How does a binder hold a surface where greasy leucines lie among acids, bases and amides? Covering the leucines sheds water favorably, but every polar group buried along the way needs a new partner. That was the problem posed by this site on an ArsR family transcriptional regulator from Lachnospiraceae.

The target sequence: MSEETLFELTDLFKILGDPTRIKLILLLANREYCVSELADQIGTTHSAISHQLSLLRAKRLLYKRKSGRQIYYTLAKRKIIILIEAGQMILKQKDSESVKH

The starting binder, a nanobody: QVQLVESGGGPVEAGGSLRLSCAASGRTSSIDNMAWFRQAPGKEREFLSVLNLPINIASIADSVKGRFTMSRDPAKITVYLQMNGLKPEDTAVYYCAAQRGGRSRSLRRWSSYGDWGQGTQVTVSS

Backbone model:
């Protein structure tokens, strides 16, 4: 693994290290949303959600599109869901010998 | 054709607890969100909580945060509202609502929901 890939991988995991960003990724994998819907889903402010969406877009994890007066977001790199699901599987394991799928 | 049936309401003393249930039937695969509202006499419907069914996340209105929680049955389309520390001000008809797929500008507005239960009365005595 190159140093470049190691840093890129680390950066990707830092994105997943936030509960709001995990919730946003899971919601956006399911369908598109505007900021107001996402704020209501998560129970926080429009500005807090807008900030998190800009971070995810800067990492090219989201698409956005304009429809009427609203901007809608969808998940661009859907394979990131695999990482979240693998994390859930690890957390469901009790003190067992196996960590394989 | 989604049918919603609330249950679990009734009289309760102040400080008590109730758990409301809402069972969904019919074409439930199209439901994105389920929500709880309440309506006291002479008032508009008040948003309490919403749960995203596909990913099982919920949010609660600030007015009842810390006392009310929303959850779902993992096996069926049934959602719950656990109400603790009930006050006489919580006396209302409690409604379950469902929003089928599509865009909505706000999940806190009753007009964003197309399917409604008949309501269940909660009466909190002092």
């Amino acid at each position: 693994m190159s140093e470049e890939t190691l840093f890129e991988l680390t950066d990707l995991f830092k994105i997943l290290g936030d509960p709001t960003r995990i919730k946003l990724i899971l919601l956006l994998a399911n369908r598109e949303y505007c900021v107001s819907e996402l704020a209501d889903q998560i129970g926080t402010t429009h500005s807090a959600i807008s900030h998190q969406l800009s971070l995810l877009r800067a990492k090219r994890l989201l698409y956005k599109r304009k429809s009427g007066r609203q901007i809608y977001y969808t998940l661009a790199k859907r394979k990131i869901i695999i990482l979240i699901e693998a994390g859930q599987m690890i957390l469901k394991q009790k003190d067992s010998e196996s960590v394989k799928h | 054709q989604v049918q919603l049936v609330e249950s679990g309401g009734g009289p309760v003393e102040a400080g008590g607890s109730l758990r409301l249930s809402c069972a969904a039937s019919g074409r439930t695969s199209s439901i994105d969100n389920m929500a709880w509202f309440r309506q006291a006499p002479g008032k508009e419907r008040e948003f309490l909580s919403v749960l995203n069914l596909p990913i099982n996340i919920a949010s609660i209105a600030d007015s009842v945060k810390g006392r009310f929680t929303m959850s779902r049955d993992p096996a069926k389309i049934t959602v719950y509202l656990q109400m603790n520390g009930l006050k006489p001000e919580d006396t209302a008809v409690y409604y379950c609502a469902a929003q089928r797929g599509g865009r909505s500008r706000s999940l806190r507005r009753w007009s964003s929901y197309g399917d409604w239960g008949q309501g269940t009365q909660v009466t909190v005595s002092s």

All structures and binding effects here came from computational prediction, not from experiment. Residues are numbered sequentially along each chain, with no antibody scheme. Each trial mutated the baseline, meaning the best binder up to that point.

We begin with N52I/L107P. In the binder's CDR2, Asn52 lay against target Leu27 and Gln41 and hydrogen-bonded to target Tyr33. In CDR3, Leu107 rested on target Asp40 and Gln41, its backbone bonding to Asp40. With both mutations in place, the binder was predicted to fall far short of the baseline. It could not be placed reliably on the target. Isoleucine lacks a polar side chain and proline a backbone NH, so either could have cost a hydrogen bond.

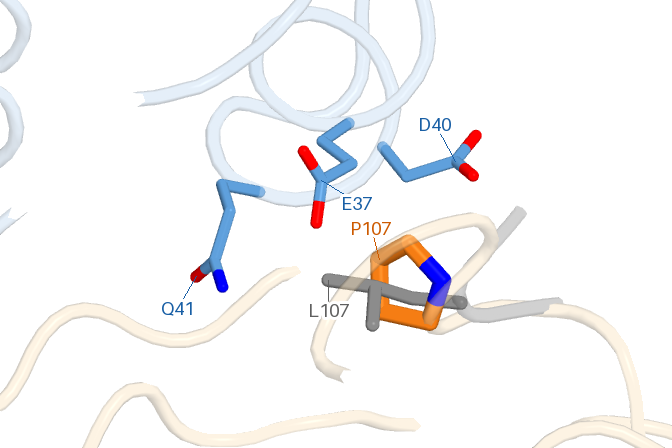
L107P, with the variant laid onto the earlier pose, shows the old side chain in gray, the new in orange, and target Glu37, Asp40 and Gln41 in blue. Each close-up shows one of several predicted models, with close polar atoms joined by dashes; a bond that most other predictions lack is treated as absent in the text.

Next came G102E/S104G in CDR3, where the Gly102 backbone bonded to target Arg31 and Ser104 grazed target Glu37. This variant was predicted to perform better and became the baseline. Glu102 only brushed Glu37, but the Gly104 backbone now bonded to it. Binder Gly101 took over the Arg31 bond, and binder Arg103 settled against target Glu32. The loop had apparently rearranged, though neither mutation could be credited alone.

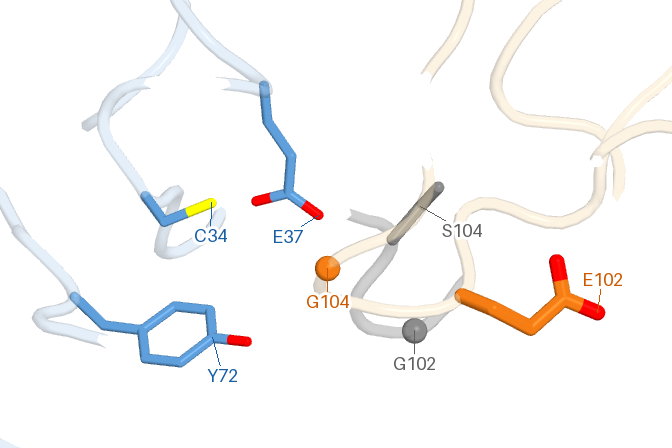
G102E/S104G is shown with target Cys34, Glu37 and Tyr72.

I55M changed a CDR2 residue resting on the target's helical Leu26 and Leu27. The prediction was essentially no change in binding, so isoleucine stayed. Methionine covered both leucines and also reached target Asn30, suggesting that either hydrophobic shape served.

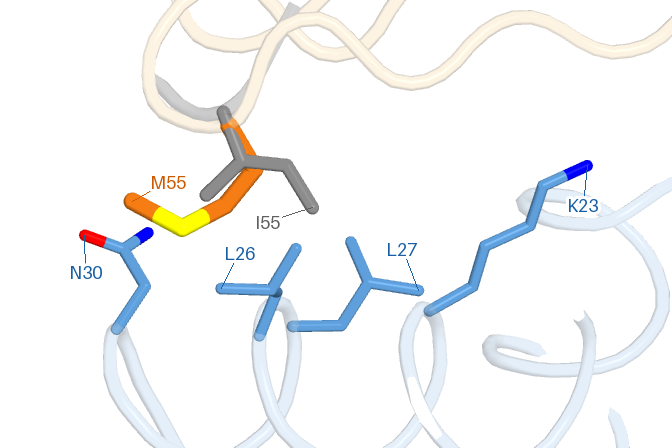
I55M is shown with target Lys23, Leu26, Leu27 and Asn30.

In I57M/E102P, binder Ile57 had lain against target Lys23 and Leu27, while Glu102 hardly met the target. With these in place, the binder underperformed the baseline in the prediction. Met57 added target Gln41 and Pro102 leaned on target Arg31, but the Gly101 bond and Arg103's packing on target Glu32 disappeared. Proline may have stiffened the loop unhelpfully, although methionine could share the blame.

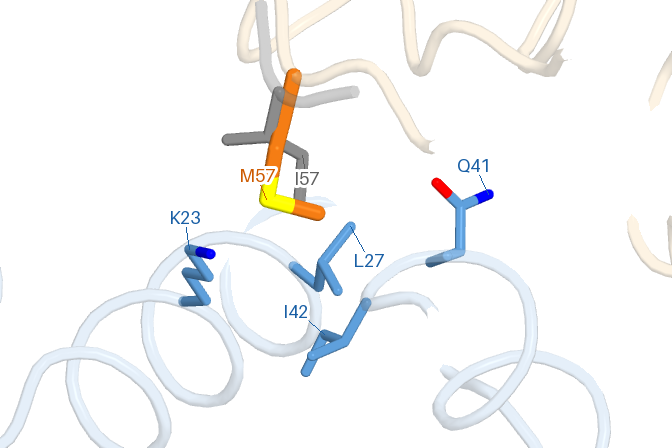
I57M is shown with target Lys23, Leu27, Gln41 and Ile42.

N33S shortened a CDR1 side chain that hydrogen-bonded to target Gln41. This variant's predicted binding was worse than the baseline's. Serine scarcely reached Gln41, and binder Ser106 lost its bond to target Asp40, though Arg103 gained one to target Ser67. Asparagine's extra length probably mattered.

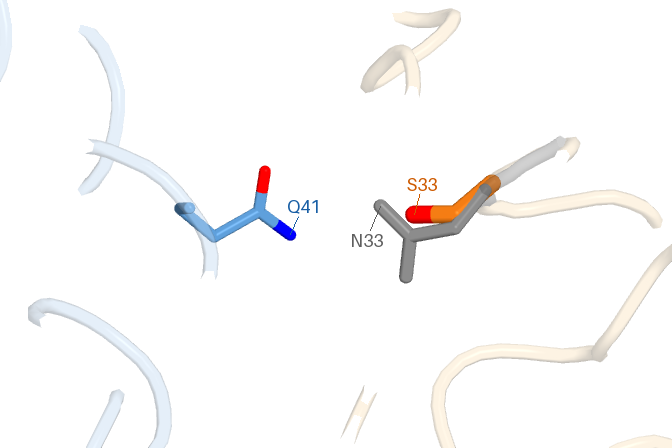
N33S is shown with target Gln41.

R103Y/S106T altered two CDR3 contacts. Arg103 had formed a salt bridge with target Glu32 and lain on target Tyr72, despite nearby positive charges, and Ser106 had bonded to target Asp40. The prediction was a far worse binder. Tyr103 found no lasting partner, Thr106 only grazed Asp40, and the Gly101 and Gly104 backbone bonds vanished. Losing the salt bridge plausibly unsettled the loop, but threonine's part was not separated.

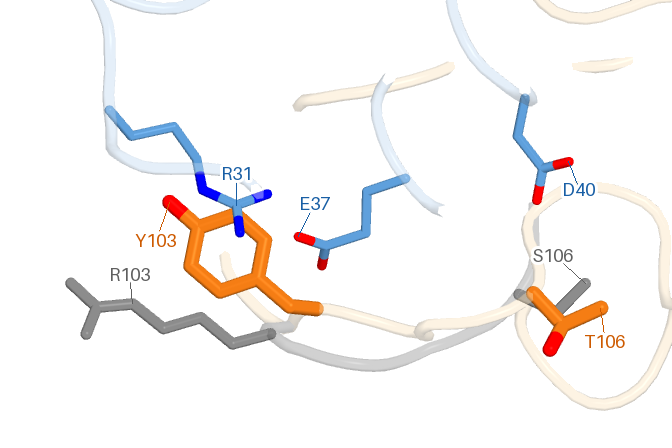
R103Y/S106T is shown with target Arg31, Glu37 and Asp40, the old binder laid onto the new pose.

I57L/S106R revisited Ile57, on target Lys23 and Leu27, and Ser106, bonded to target Asp40. With this pair, the binder was predicted to outperform the baseline, and replaced it. Leu57 kept the same partners. Arg106 formed a salt bridge with Asp40 and lay against target Ser36, while binder Arg108 gained a bond to the Asp40 backbone. Better leucine packing or the new polar contacts could each explain the gain.

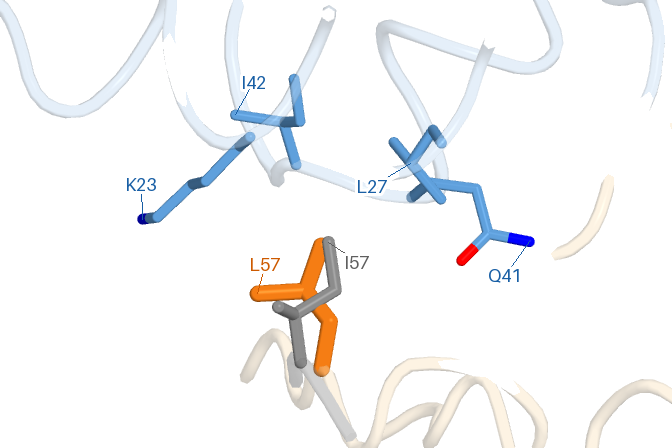
I57L is shown with target Lys23, Leu27, Gln41 and Ile42.

D32E lengthened a CDR1 acid that had begun in a salt bridge with target Arg31 but now only skimmed it and target Tyr33. The variant was predicted to perform better and was carried forward. Binder Glu32 restored the bridge and hydrogen-bonded to Tyr33. One more methylene apparently put the carboxylate within reach of both.

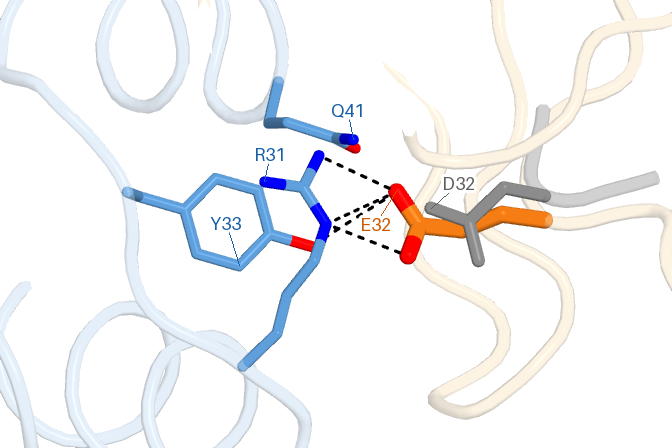
D32E is shown with target Arg31, Tyr33 and Gln41.

R103Y/R106S removed two binder arginines. Arg103 had paired with target Glu32, bonded to Ser67 and rested on Tyr72, and Arg106 had paired with target Asp40. The computed result was a far worse binder. Tyr103 lay against target Arg31, Glu32 and Tyr72, while Ser106 barely met Asp40, which paired with binder Arg108 instead. Aromatic packing seemed a poor substitute for charge, though both mutations were implicated.

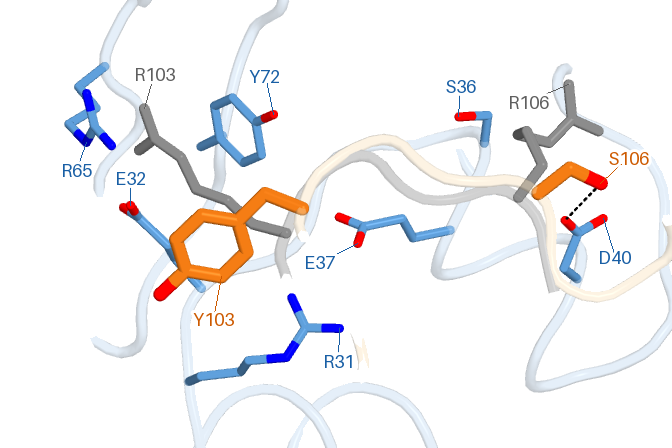
R103Y/R106S is shown with target Arg31, Glu32, Ser36, Glu37, Asp40, Arg65 and Tyr72.

E32Q/R106K changed the binder's partners in the salt bridges to target Arg31 and Asp40. With these mutations, the binder was predicted to trail the baseline badly. Gln32 bonded to target Asn30 instead, and Lys106, though still positive, hardly touched Asp40. Losing both bridges was the likely cost, in unknown proportions.

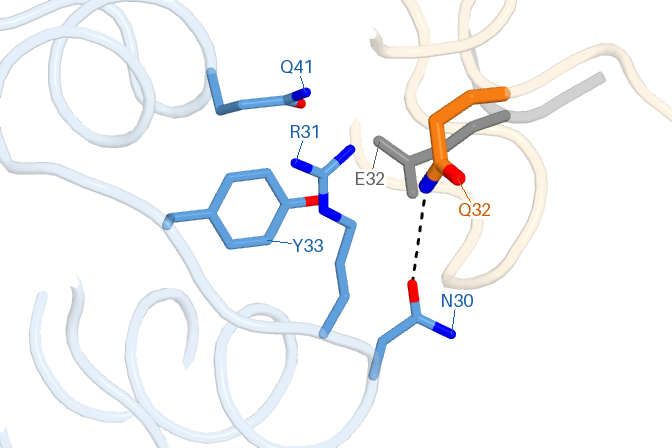
E32Q is shown with target Asn30, Arg31, Tyr33 and Gln41.

N33Y put a ring in place of the binder amide bonded to target Gln41. This variant performed far worse in the prediction. Tyrosine bonded to both target Gln41 and Arg31, yet binder Asn52 lost its packing on target Leu27 and Gln41, and binder Ser59 its bond to the Asp40 backbone. The bulky ring probably displaced CDR2.

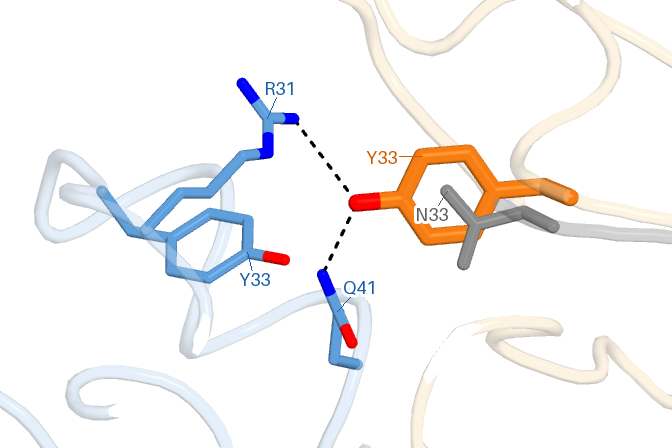
N33Y is shown with target Arg31, Tyr33 and Gln41.

L107P then appeared alone, replacing the leucine that lay on target Asp40 and Gln41 and bonded to Asp40 through its backbone. Predicted binding was about the same, and the baseline stood. Proline gave up the bond but kept the packing. That tolerance cast suspicion on N52I in the first trial, although the background had since changed.

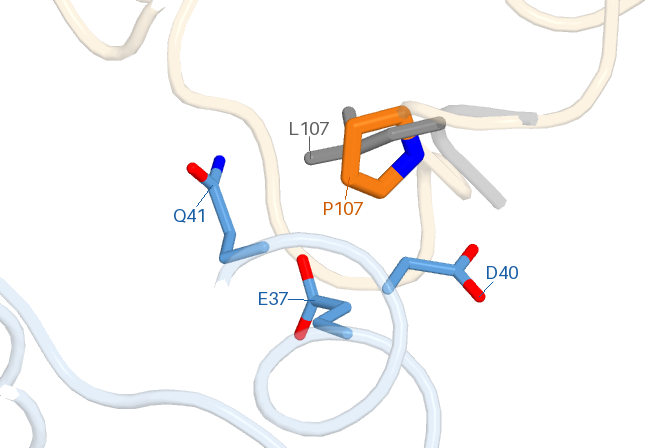
L107P is shown with target Glu37, Asp40 and Gln41.

Q99N/R106S/L107P combined that mutation with changes to binder Gln99, which had no stable target contact, and Arg106, paired with target Asp40. With all three, the binder was predicted to beat the baseline and took its place. Asn99 stayed out of contact, Ser106 hydrogen-bonded to Asp40, Pro107 kept the packing, and binder Leu57 reached target Ile42. Proline may have held serine in position, but the contacts did not settle the cause. The arginine at 106 was evidently dispensable here, which pointed toward R103Y in the earlier losses.

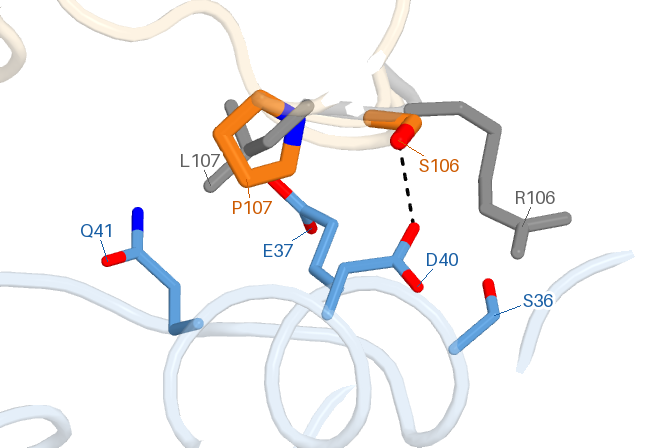
R106S/L107P is shown with target Ser36, Glu37, Asp40 and Gln41.

N33K/P107I replaced binder Asn33, bonded to target Gln41, and Pro107, resting on target Asp40 and Gln41. The variant's predicted performance was far worse. Ile107 regained the backbone bond to Asp40, but Lys33 left Gln41 and sat near the positive target Arg31. Binder Glu32 and Asn52 also lost hydrogen bonds. Charge repulsion was a plausible cause, though lysine was not tried alone.

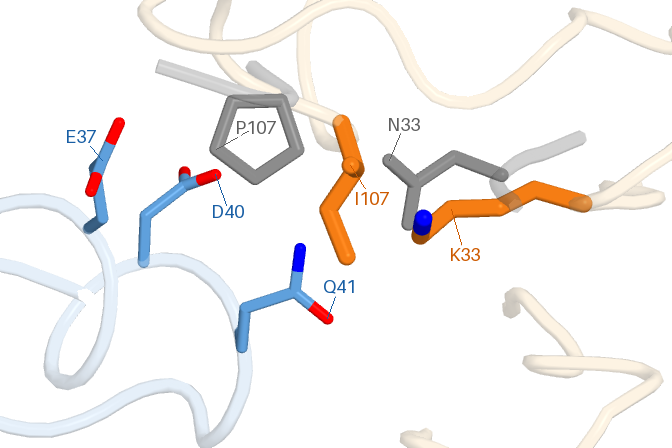
N33K/P107I is shown with target Glu37, Asp40 and Gln41.

L57A/S59A/S106G trimmed three binder side chains. Leu57 had covered target Lys23, Leu27 and Ile42, Ser59 had bonded to the backbone of target Asp40 and Gln41, and Ser106 to Asp40. The prediction was a worse binder. Ala57 lost steady contact and the other two only brushed the surface. A new salt bridge from binder Arg108 to Asp40 apparently could not repay the lost packing and hydroxyls.

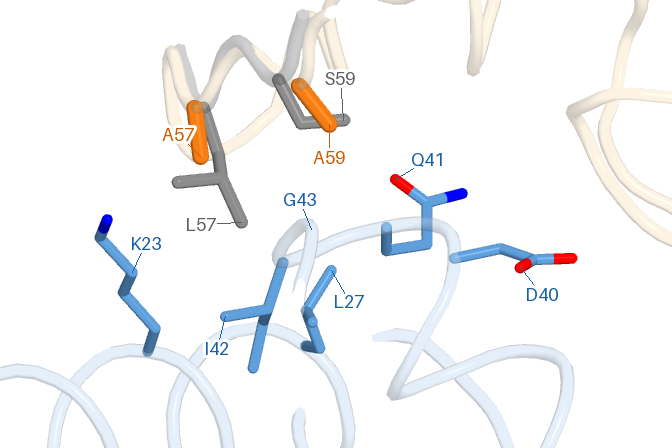
L57A/S59A is shown with target Lys23, Leu27, Asp40, Gln41, Ile42 and Gly43.

G104Y added a side chain where the binder's backbone bonded to target Glu37. With it, the binder was predicted to underperform the baseline by a wide margin. Tyr104 lay on target Tyr72, but the Glu37 bond was gone, and binder Arg103 lost target Ser67 and Tyr72. The ring seemed to crowd out its neighbor.

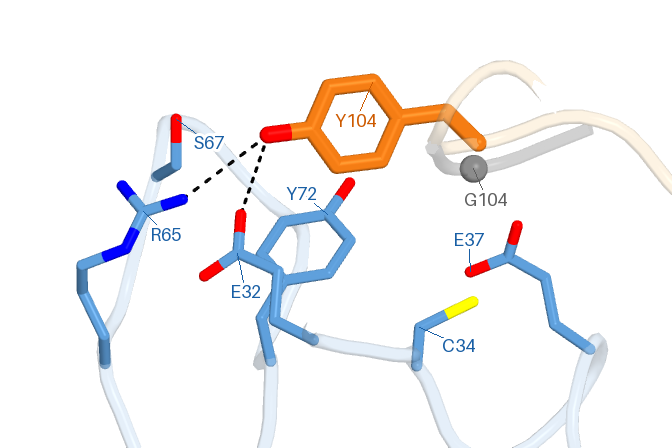
G104Y is shown with target Glu32, Cys34, Glu37, Arg65, Ser67 and Tyr72.

E32R/S59G reversed the binder charge facing target Arg31 and Tyr33 and removed the hydroxyl bonded to the target backbone at Asp40 and Gln41. This variant was predicted to perform far worse. Arg32 lay against Arg31 without a salt bridge and bonded to target Asn30, while Gly59 only grazed Gln41. Both changes removed polar links, and both probably contributed.

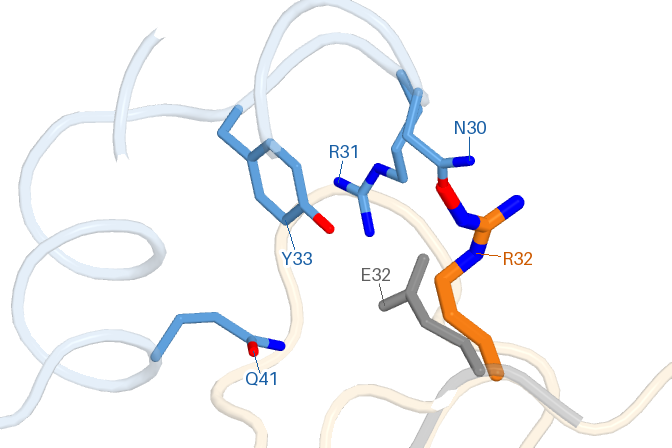
E32R is shown with target Asn30, Arg31, Tyr33 and Gln41.

The best design therefore carried D32E/I57L/Q99N/G102E/S104G/L107P, with position 106 back at serine. It had a confidently modelled interface and was predicted to bind far better than the starting nanobody.

Its sequence: QVQLVESGGGPVEAGGSLRLSCAASGRTSSIENMAWFRQAPGKEREFLSVLNLPINLASIADSVKGRFTMSRDPAKITVYLQMNGLKPEDTAVYYCAANRGERGRSPRRWSSYGDWGQGTQVTVSS

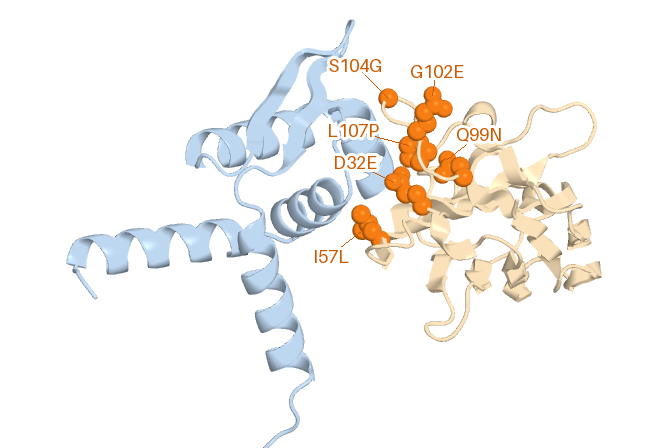
The whole final complex shows the target in pale blue, the binder in pale orange, and the side chains that differ from the start as orange spheres.

So what did this target want? The predictions favored matched charges at its Arg31–Glu32 loop, with a glutamate at binder position 32 reaching target Arg31 and Tyr33, and an arginine at binder 103 meeting target Glu32, Ser67 and Tyr72. They favored asparagines at binder 33 and 52 beside target Gln41, and aliphatic side chains at binder 55 and 57 over the target's Leu26, Leu27 and Ile42. Around target Asp40, the best design used serines at 59 and 106, proline at 107 and arginine at 108, while glycine at 104 let the backbone reach target Glu37.

The predictions argued against tyrosine at binder 33 or 104, and against shortening 33 to serine. Less certainly, since these mutations came in combinations, they disfavored giving up the charge at 32 or 103, placing a positive residue at 32 or 33, making 52 hydrophobic, and stripping the side chains from 57, 59 and 106.